Designing a minibinder for thymidylate kinase

A surface that mixes polar side chains, exposed backbone and nonpolar patches poses a chemical problem: a binder has to fit its shape while making up for the hydrogen bonds to water that it displaces. Here that surface spans helices, a strand and loops of thymidylate kinase from Candidatus Saccharibacteria. All structures and binding effects are computed rather than measured, and could be mistaken.

Target sequence: MITRGRYIVIEGNDGTGKSTQVRLLQTYFHKQGYSVVTVEEPGGGSVFTTPVARYLRTIIKNGQLQRDPEINLALFSAARRELWQHSIAPALEQGAVVLAARNYLSTLAYQGYGEGLNLDHIRKTTTLFTDARYMAPDHVVILTMNDDAERKRRLAKRSNSAHLDAFESRADDFQHRVNNGYAALARDMALPVVECIAPDHRKTPAEIQAEILQIIS

Starting minibinder, 94 residues: MSVEEIVREAAAEELKKMLEELGPDAKVQQKFSQQGERFSFLLVISVKDKEGEVEEIAVAFAYYYKEDDSEEKIRKQVAELVKEALEEMVKELR

The two are predicted to dock like this:
């Protein structure tokens, strides 16, 4: 009997340690006797990447190419189809554990909540380019950073400069929307959350891994 | 010969070549299946490093065949795809 693969997604904003957790989980599942494939969308990890996906990744990562959020949705969707059809789905069919840093929830958070694209539009486009299996991983865990701890840390570092506050407020506004987006996604989709900062310390990678393992076991 | 047999043979030939290049400290496992026109591969290579620790790399990929493709074309396409995937894996080990 061929055992179906496991599709596990670690999501969250930049700086939450997704890649570190994917590597720690890779080691964990290797010790359990599983074959493991790692993915970082739009491209990366140990997953095989087609030439098309590599070119799409180059365009996506070039911050100097000015483009509308809808163009980003199209680019991510195309890269996602390439990775799904040629690499992720095959791994799952063969019974591998697939550990992904990011999936379409990143597009919901950044292009949706961050840039104002319609969330249903993002979901429909993603489904069109992939399928129901991609849209329903076995586990999705969202890593978050405490907004109060982050806010307090930034305030402690700032001088009392009105100019600096205005500059940081623009960057903070986008990041605030993205963080609120991840919180809303977790709530609306009933997804588990692991907070990276405890009230009295920053959690170690091992502490975070222990919480993730309790969720996905 | 069925398409499945042609694909299996072409992949096995490339795996044999890679194992000969990697030497006796390398081991490989291969799984594949067919779903319609898609053949899905999972290759796992295990290699001992200098300290005797085992490093393991897994790669998964798909080959899509067209109904009208000749046996010769299928063999060539599969061989090229498997070779490309294996060469990328070897770069990661070195």
């Amino acid at each position: 009997m061929i055992t179906r693969g496991r599709y596990i997604v670690i999501e969250g904003n930049d700086g939450t340690g997704k890649s570190t957790q994917v590597r720690l989980l890779q080691t964990y599942f290797h010790k359990q006797g599983y074959s493991v494939v790692t993915v970082e969308e739009p491209g990366g990890g140990s997953v095989f990447t087609t030439p098309v996906a590599r070119y799409l990744r180059t365009i996506i990562k070039n911050g100097q190419l000015q483009r509308d959020p809808e163009i980003n949705l199209a680019l991510f969707s195309a890269a996602r189809r390439e990775l799904w059809q040629h690499s992720i789905a095959p791994a799952l069919e063969q019974g591998a554990v697939v550990l992904a840093a990011r999936n379409y929830l990143s597009t919901l958070a950044y292009q949706g909540y961050g840039e104002g694209l319609n969330l249903d539009h993002i979901r429909k486009t993603t489904t069109l380019f992939t399928d129901a299996r991609y849209m329903a991983p076995d586990h999705v865990v969202i890593l978050t950073m405490n907004d109060d701890a982050e806010r307090k840390r930034r305030l402690a570092k700032r001088s009392n400069s009105a100019h600096l506050d205005a500059f940081e407020s623009r960057a903070d506004d986008f990041q605030h929307r993205v963080n609120n987006g991840y919180a809303a996604l977790a709530r609306d989709m009933a997804l588990p959350v692991v907070e990276c900062i405890a009230p009295d310390h920053r959690k170690t990678p091992a502490e975070i891994q222990a919480e993730i393992l309790q969720i996905i076991s | 010969m069925s398409v499945e047999e042609i694909v299996r043979e072409a992949a096995a030939e490339e795996l044999k070549k890679m194992l000969e290049e990697l030497g006796p400290d390398a081991k490989v496992q291969q799984k594949f299946s067919q779903q319609g026109e898609r053949f899905s591969f999972l290759l796992v290579i295990s290699v001992k490093d200098k300290e005797g620790e085992v490093e393991e790399i897994a790669v998964a990929f798909a080959y899509y065949y067209k109904e009208d493709d000749s046996e010769e074309k299928i063999r060539k396409q599969v061989a090229e795809l498997v070779k490309e995937a294996l060469e990328e894996m070897v770069k990661e080990l070195r």

The binder meets the target with three strands and its second helix. Each trial makes substitutions in the incumbent, the best design so far, and is compared with it.

Problem 1. Is the A58->D/E84->Q version a better binder than the starting design?

Solution. Yes, it is predicted to be better. On binder strand 3, A58 only grazes the target, whereas D58 hydrogen-bonds to target H30 and the V36 backbone and rests against S35 and V36. On helix 2, Q84 gives up glutamate's salt bridge to target R54 but stays against F48. The new polar contacts plausibly outweigh this and some lost packing elsewhere, though neither substitution is tested alone. Both carry forward.

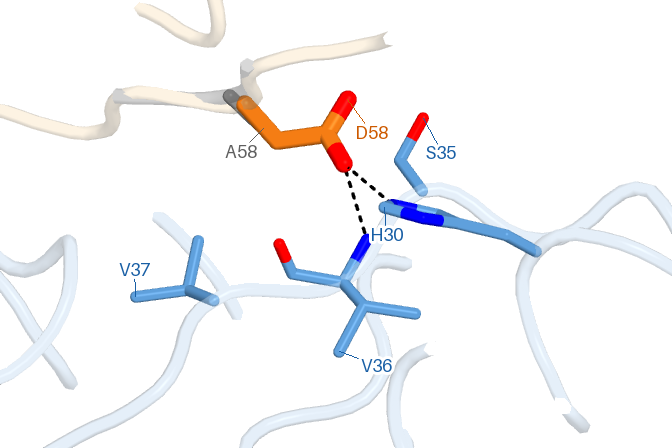
A58->D beside target H30, S35 and V36, with the old side chain gray, the new one orange and target residues blue. In every panel, a dashed line is a polar contact in that particular model; some don't hold up in repeat predictions, and the text doesn't count them.

Problem 2. Does F41->D/A60->S/A85->I make the binder weaker?

Solution. Yes, much weaker in the prediction. In the incumbent, F41 on strand 2 hardly reaches target Q94, A60 on strand 3 lies against target A91, and A85 on helix 2 meets target F48. The variant has no reliable placement. Crowding at either alanine, or a new charge unsettling the fold, could be responsible.

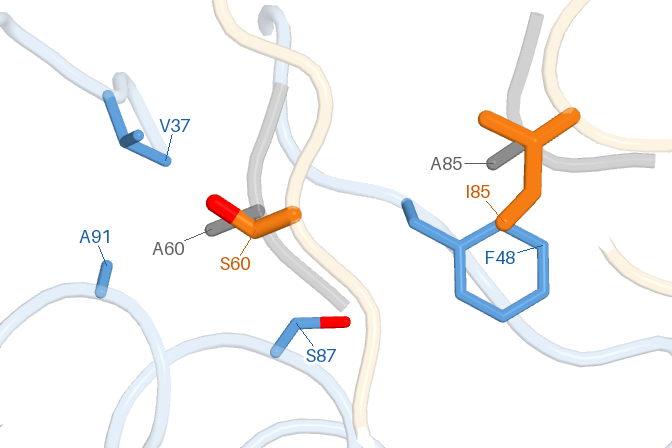
A60->S/A85->I laid onto the incumbent's pose, near target F48, S87 and A91.

Problem 3. How is binding affected by S40->H/A62->H?

Solution. Predicted binding falls sharply. Binder S40, on strand 2, touches target P90 and hydrogen-bonds to E93 and Q94. Binder A62, on strand 3, pairs backbone to backbone with target H86. No convincing complex emerges with the histidines, whose rings may prevent this close approach.

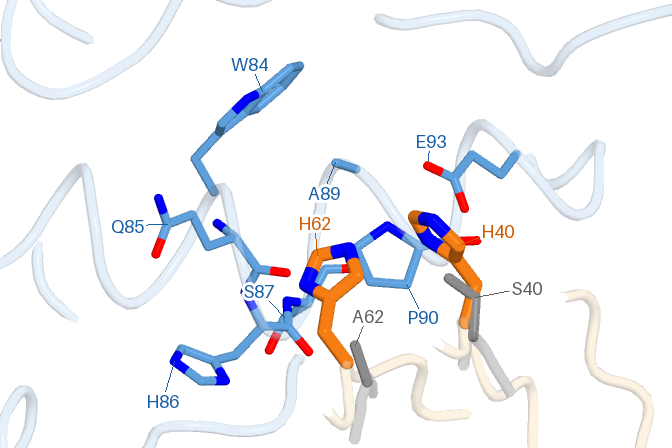
S40->H/A62->H laid onto the incumbent's pose, near target H86, P90 and E93.

Problem 4. Does D58->A/A85->E improve complementarity at the interface?

Solution. No, modelled binding worsens greatly, and the binder's position becomes uncertain. Alanine cannot supply D58's side-chain hydrogen bonds to target H30 and V36, while glutamate brings a charge to where A85 meets the nonpolar ring of target F48. Either could be costly.

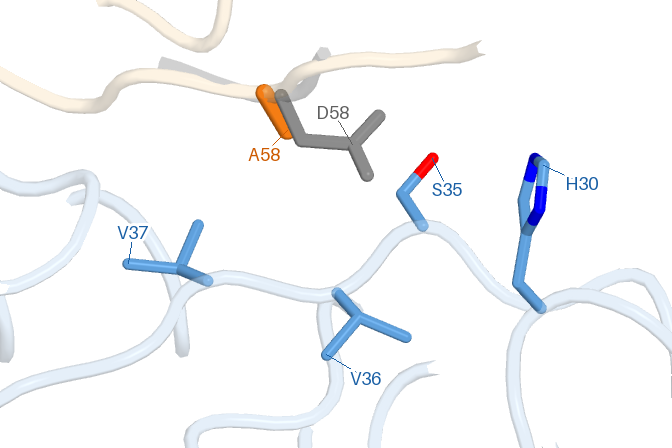
D58->A beside target H30, S35 and V36.

Problem 5. Does S33->M/L81->Y damage binding?

Solution. It does; computed binding suffers. On binder strand 1, M33 replaces serine's hydrogen bond to target Q94 with simple packing. On helix 2, Y81 meets target F48 as leucine does. Binder S40 also loses its hydrogen bond to target E93, and a new backbone hydrogen bond between binder D58 and target S46 apparently fails to compensate.

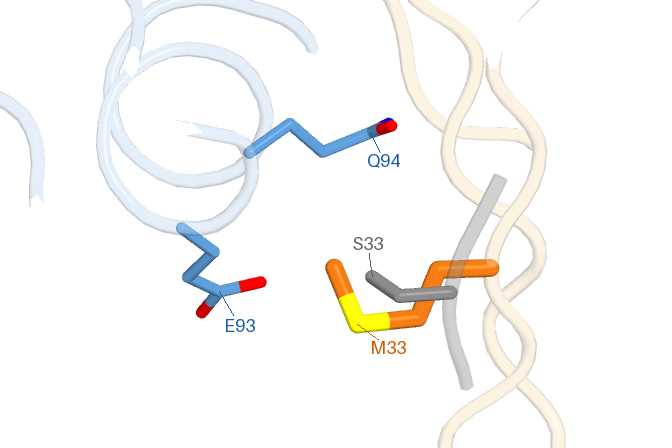
S33->M beside target E93 and Q94.

Problem 6. If you try D58->A/F61->L, what outcome do you anticipate?

Solution. A decline is predicted. On strand 3, L61 preserves phenylalanine's contact with target F48. Binder A58 gains a backbone hydrogen bond to target S46 but forfeits those to H30 and V36, and binder S40 loses its bond to target Q94. Added packing nearby seems insufficient to repay these polar losses.

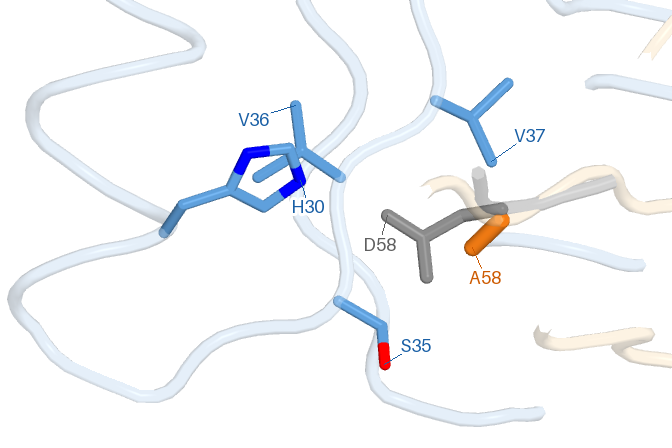
D58->A near target H30, V36 and V37.

Problem 7. Is the R38->K/L42->T version better than the incumbent?

Solution. No, it is predicted to be far poorer, with no dependable binding arrangement. On strand 2, R38 forms a salt bridge with target E93 and L42 leans on target Q94. Lysine keeps the charge but lacks arginine's broad hydrogen-bonding head, and threonine has less reach than leucine. Either difference might matter.

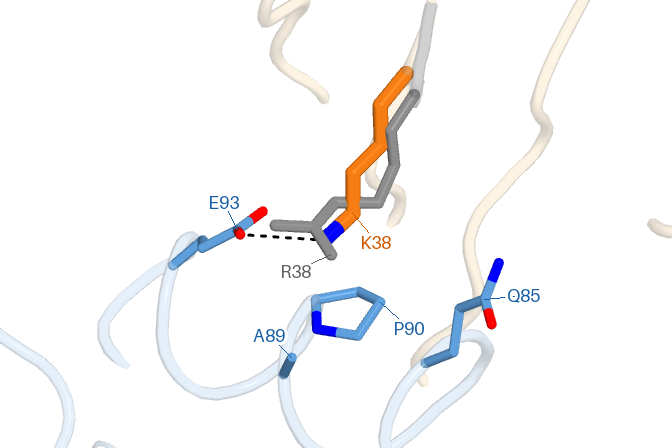
R38->K beside target P90 and E93.

Problem 8. Does S40->F/F61->M/A85->W weaken the binder?

Solution. Yes, expected binding is much weaker, and the variant cannot be placed with confidence. Large rings replace small side chains that already touch target P90 and F48, so crowding is a reasonable guess. Methionine also removes the binder's aromatic contact with target F48, and these effects cannot be separated.

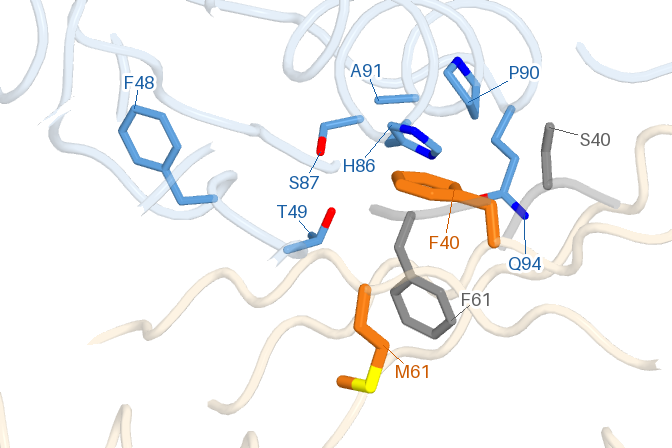
S40->F/F61->M near target F48, P90 and Q94.

Problem 9. What does Q35->E/A85->Q do to binding?

Solution. It lowers predicted binding. On strand 1, a neutral glutamine that skims target E93 becomes a like charge close to it. Binder Q85 only brushes target F48 and T49, and binder F61, L81 and Q84 all lose their packing against F48. Charge repulsion and disruption around that ring are both plausible causes.

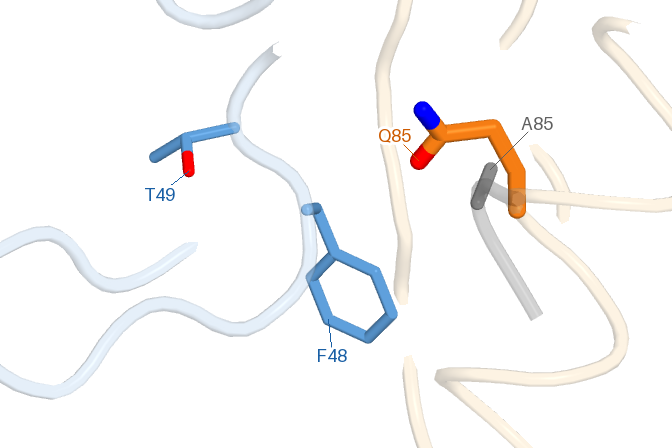
A85->Q beside target F48 and T49.

Problem 10. Does L42->Q/D58->E/F61->A improve the fit to the target?

Solution. No, computed binding is far worse, without a trustworthy pose. Glutamate keeps D58's charge, but its extra length may spoil the hydrogen bonds to target H30 and V36. Meanwhile, glutamine replaces the nonpolar leucine against target Q94, and alanine offers target F48 much less surface than phenylalanine does.

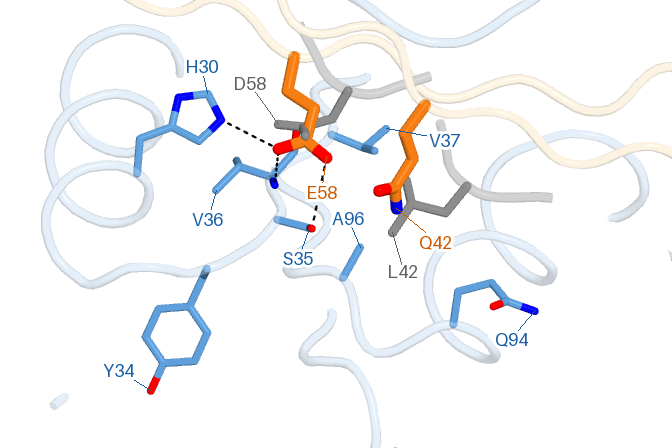
L42->Q/D58->E near target H30, V36, Q94 and A96.

Problem 11. Is Q35->R/A62->D harmful to binding?

Solution. It is; predicted binding suffers badly. Arginine in place of binder Q35 might attract nearby target E93, but there is no credible complex to show it. Aspartate puts a charge where binder A62 fits against target H86 and P90, which probably carries a penalty for shedding water.

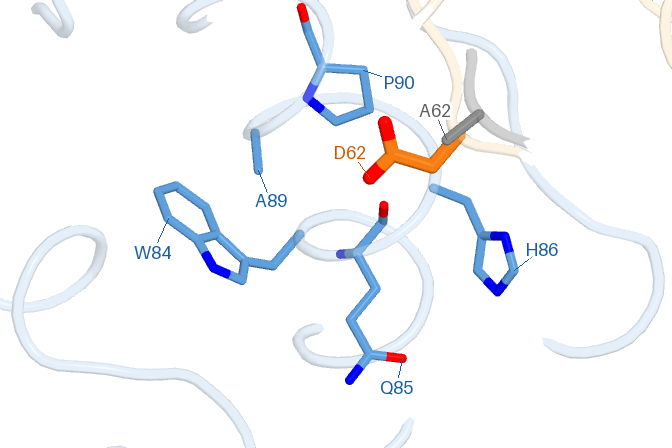
A62->D laid onto the incumbent's pose, near target Q85, H86 and P90.

Problem 12. What would you expect from D58->N/F61->Q?

Solution. A steep decline in modelled binding, with the placement unresolved. Asparagine matches aspartate's size but loses the charge and swaps an acceptor for a donor, which may suit target H30 and V36 less well. Glutamine offers target F48 a polar amide in place of a ring. The blame could lie with either.

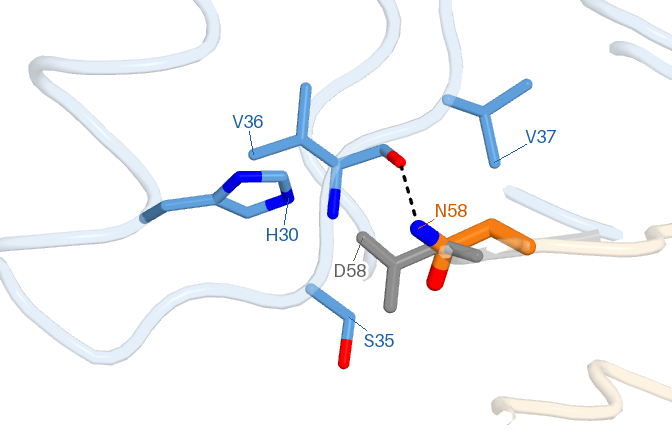
D58->N beside target H30, S35 and V36.

Problem 13. Does the S33->I/D58->A version bind better than the incumbent?

Solution. No, it is computed to be poorer. Binder I33 touches target Q94 without serine's hydrogen bond, and binder A58 again trades the bonds to target H30 and V36 for a backbone bond to S46. Small packing shifts around target F48 and P90 do not appear to make up the difference.

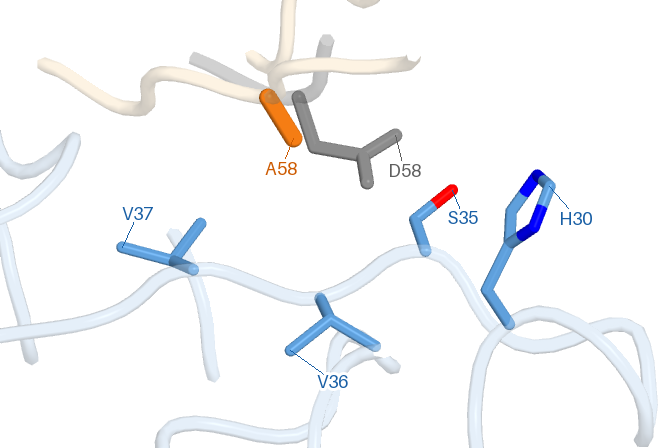
D58->A with target H30, S35, V36 and V37.

Problem 14. Is the binder weaker with A60->V/A62->F?

Solution. Yes, far weaker by prediction, and no clear docking remains. These strand 3 alanines lie directly against target H86, P90 and A91. Bulkier side chains probably hold the strand away, endangering the backbone hydrogen bond between binder A62 and target H86.

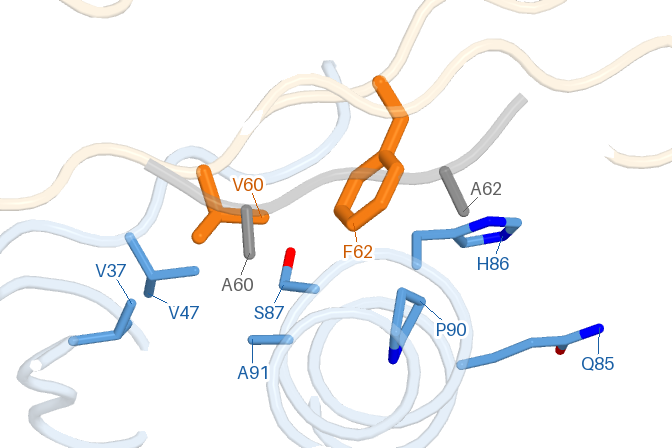
A60->V/A62->F near target H86, P90 and A91.

Problem 15. How does binding respond to F32->M/V59->S/F61->V?

Solution. Very positively, the prediction says. On strand 3, V59 has no lasting target contact, whereas S59 hydrogen-bonds to the backbone of target S46 and F48. The smaller V61 still meets target F48, while M32 on strand 1 loses a backbone hydrogen bond to target Q94. Binder I57 and D58 gain contacts with target S46, and binder L42 with target S35.

A small hydroxyl-bearing side chain suits exposed loop backbone, and less bulk at binder position 61 may let the strand settle closer. No substitution is isolated, and all three enter the incumbent.

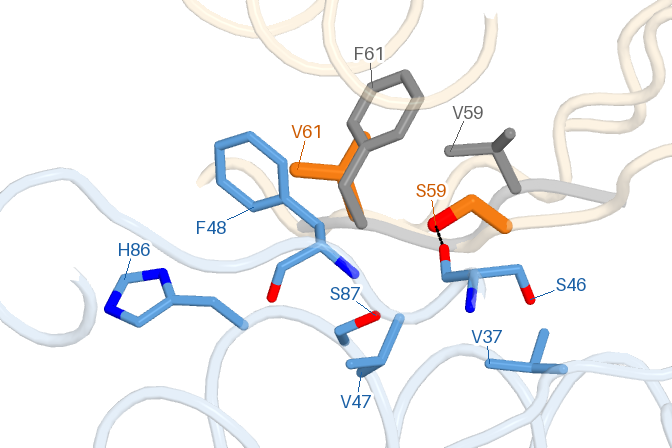
V59->S/F61->V beside target S46, V47 and F48.

Problem 16. Does F39->A/V44->T make the binder a better match for the target?

Solution. Yes, predicted binding improves. Both positions are on strand 2, where residue 39 has no persistent target contact before or after, and residue 44 only skims target S35 in either form. The contacts do not explain the gain. Both substitutions carry forward.

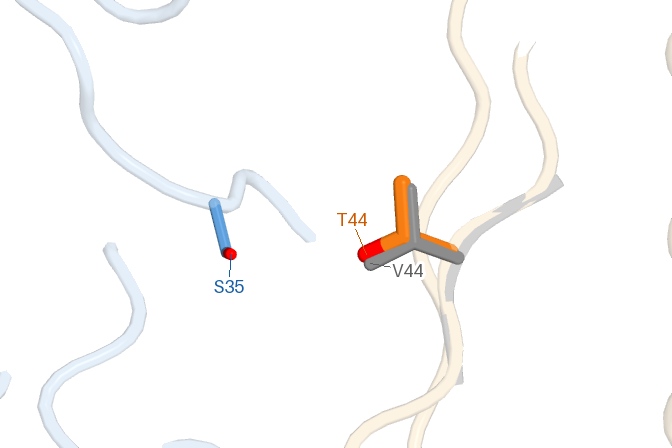
V44->T beside target S35.

Problem 17. Does D58->Q/S59->T/E92->M impair binding?

Solution. It does, severely, in the model. Binder Q58 keeps a hydrogen bond to the target V36 backbone but loses those to H30 and S46. Binder T59 rests against target V47 without serine's bonds to the loop, perhaps because its added methyl redirects the hydroxyl. On helix 2, M92 touches target S46 instead of G45. Binder L42, E56 and I57 also lose contacts, suggesting that this whole region loosens.

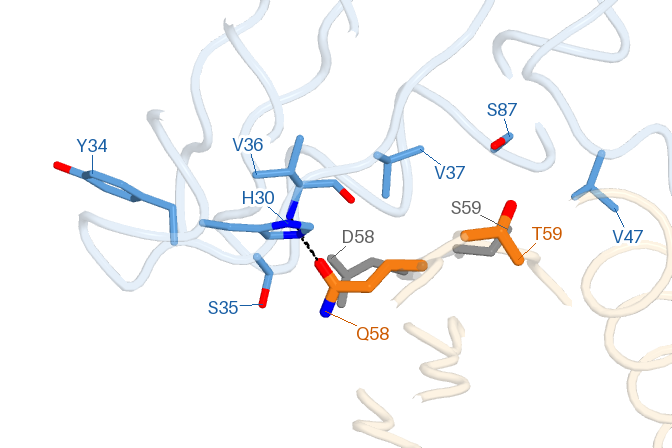
D58->Q/S59->T near target H30, V36 and V47.

Problem 18. What outcome do you anticipate for E56->S/E88->D?

Solution. Essentially no change in predicted binding. On strand 3, S56 largely gives up glutamate's contact with target H30. On helix 2, D88 forms a salt bridge with target R54, which E88 scarcely touches. The gain and loss may cancel, and the incumbent stays.

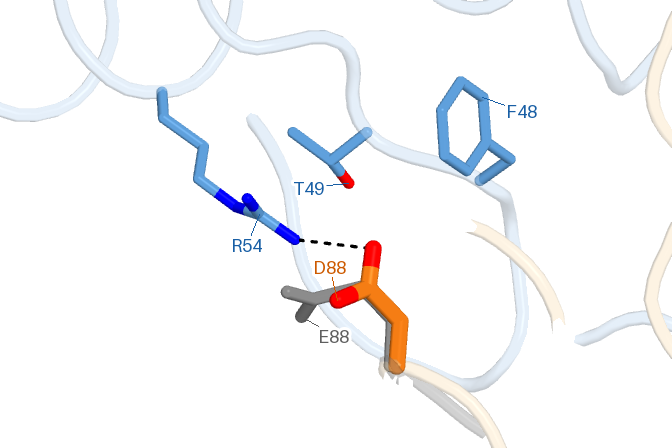
E88->D beside target F48, T49 and R54.

The best design overall comes from trial 16. It carries F32->M/F39->A/V44->T/A58->D/V59->S/F61->V/E84->Q, has a confidently modelled interface, and is predicted to bind far better than the start.

Final sequence: MSVEEIVREAAAEELKKMLEELGPDAKVQQKMSQQGERASFLLTISVKDKEGEVEEIDSAVAYYYKEDDSEEKIRKQVAELVKQALEEMVKELR

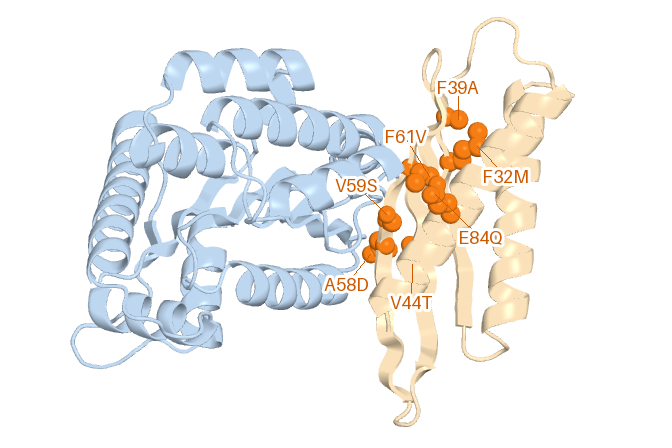
The whole final complex, with the target pale blue, the binder pale orange and side chains that differ from the start as orange spheres.

The predictions favor a binder whose strand 3 carries short polar side chains: aspartate at 58 for target H30 and the V36 backbone, and serine at 59 for the backbone of target S46 and F48. Every variant that replaces either fares worse, even with a close chemical relative. Because substitutions always come in groups, these and the following preferences are inferences.

Against the target stretch from H86 to Q94, the predictions favor small residues, namely binder S40, A60 and A62, which leave room for backbone hydrogen bonds. Around them, binder R38 pairs with target E93, binder S33 and L42 meet target Q94, and binder Y64 hydrogen-bonds to the target Q85 backbone. Target F48 is best served by a mostly nonpolar cradle of binder V61, L81, Q84 and A85, with no need for an aromatic residue at 61.

The changes to avoid, as far as predicted binding goes, are bulk at binder positions 40, 60, 62 and 85, charge at 62 or 85, an acid close to target E93, and the loss of the hydrogen bonds made by binder D58 and S59.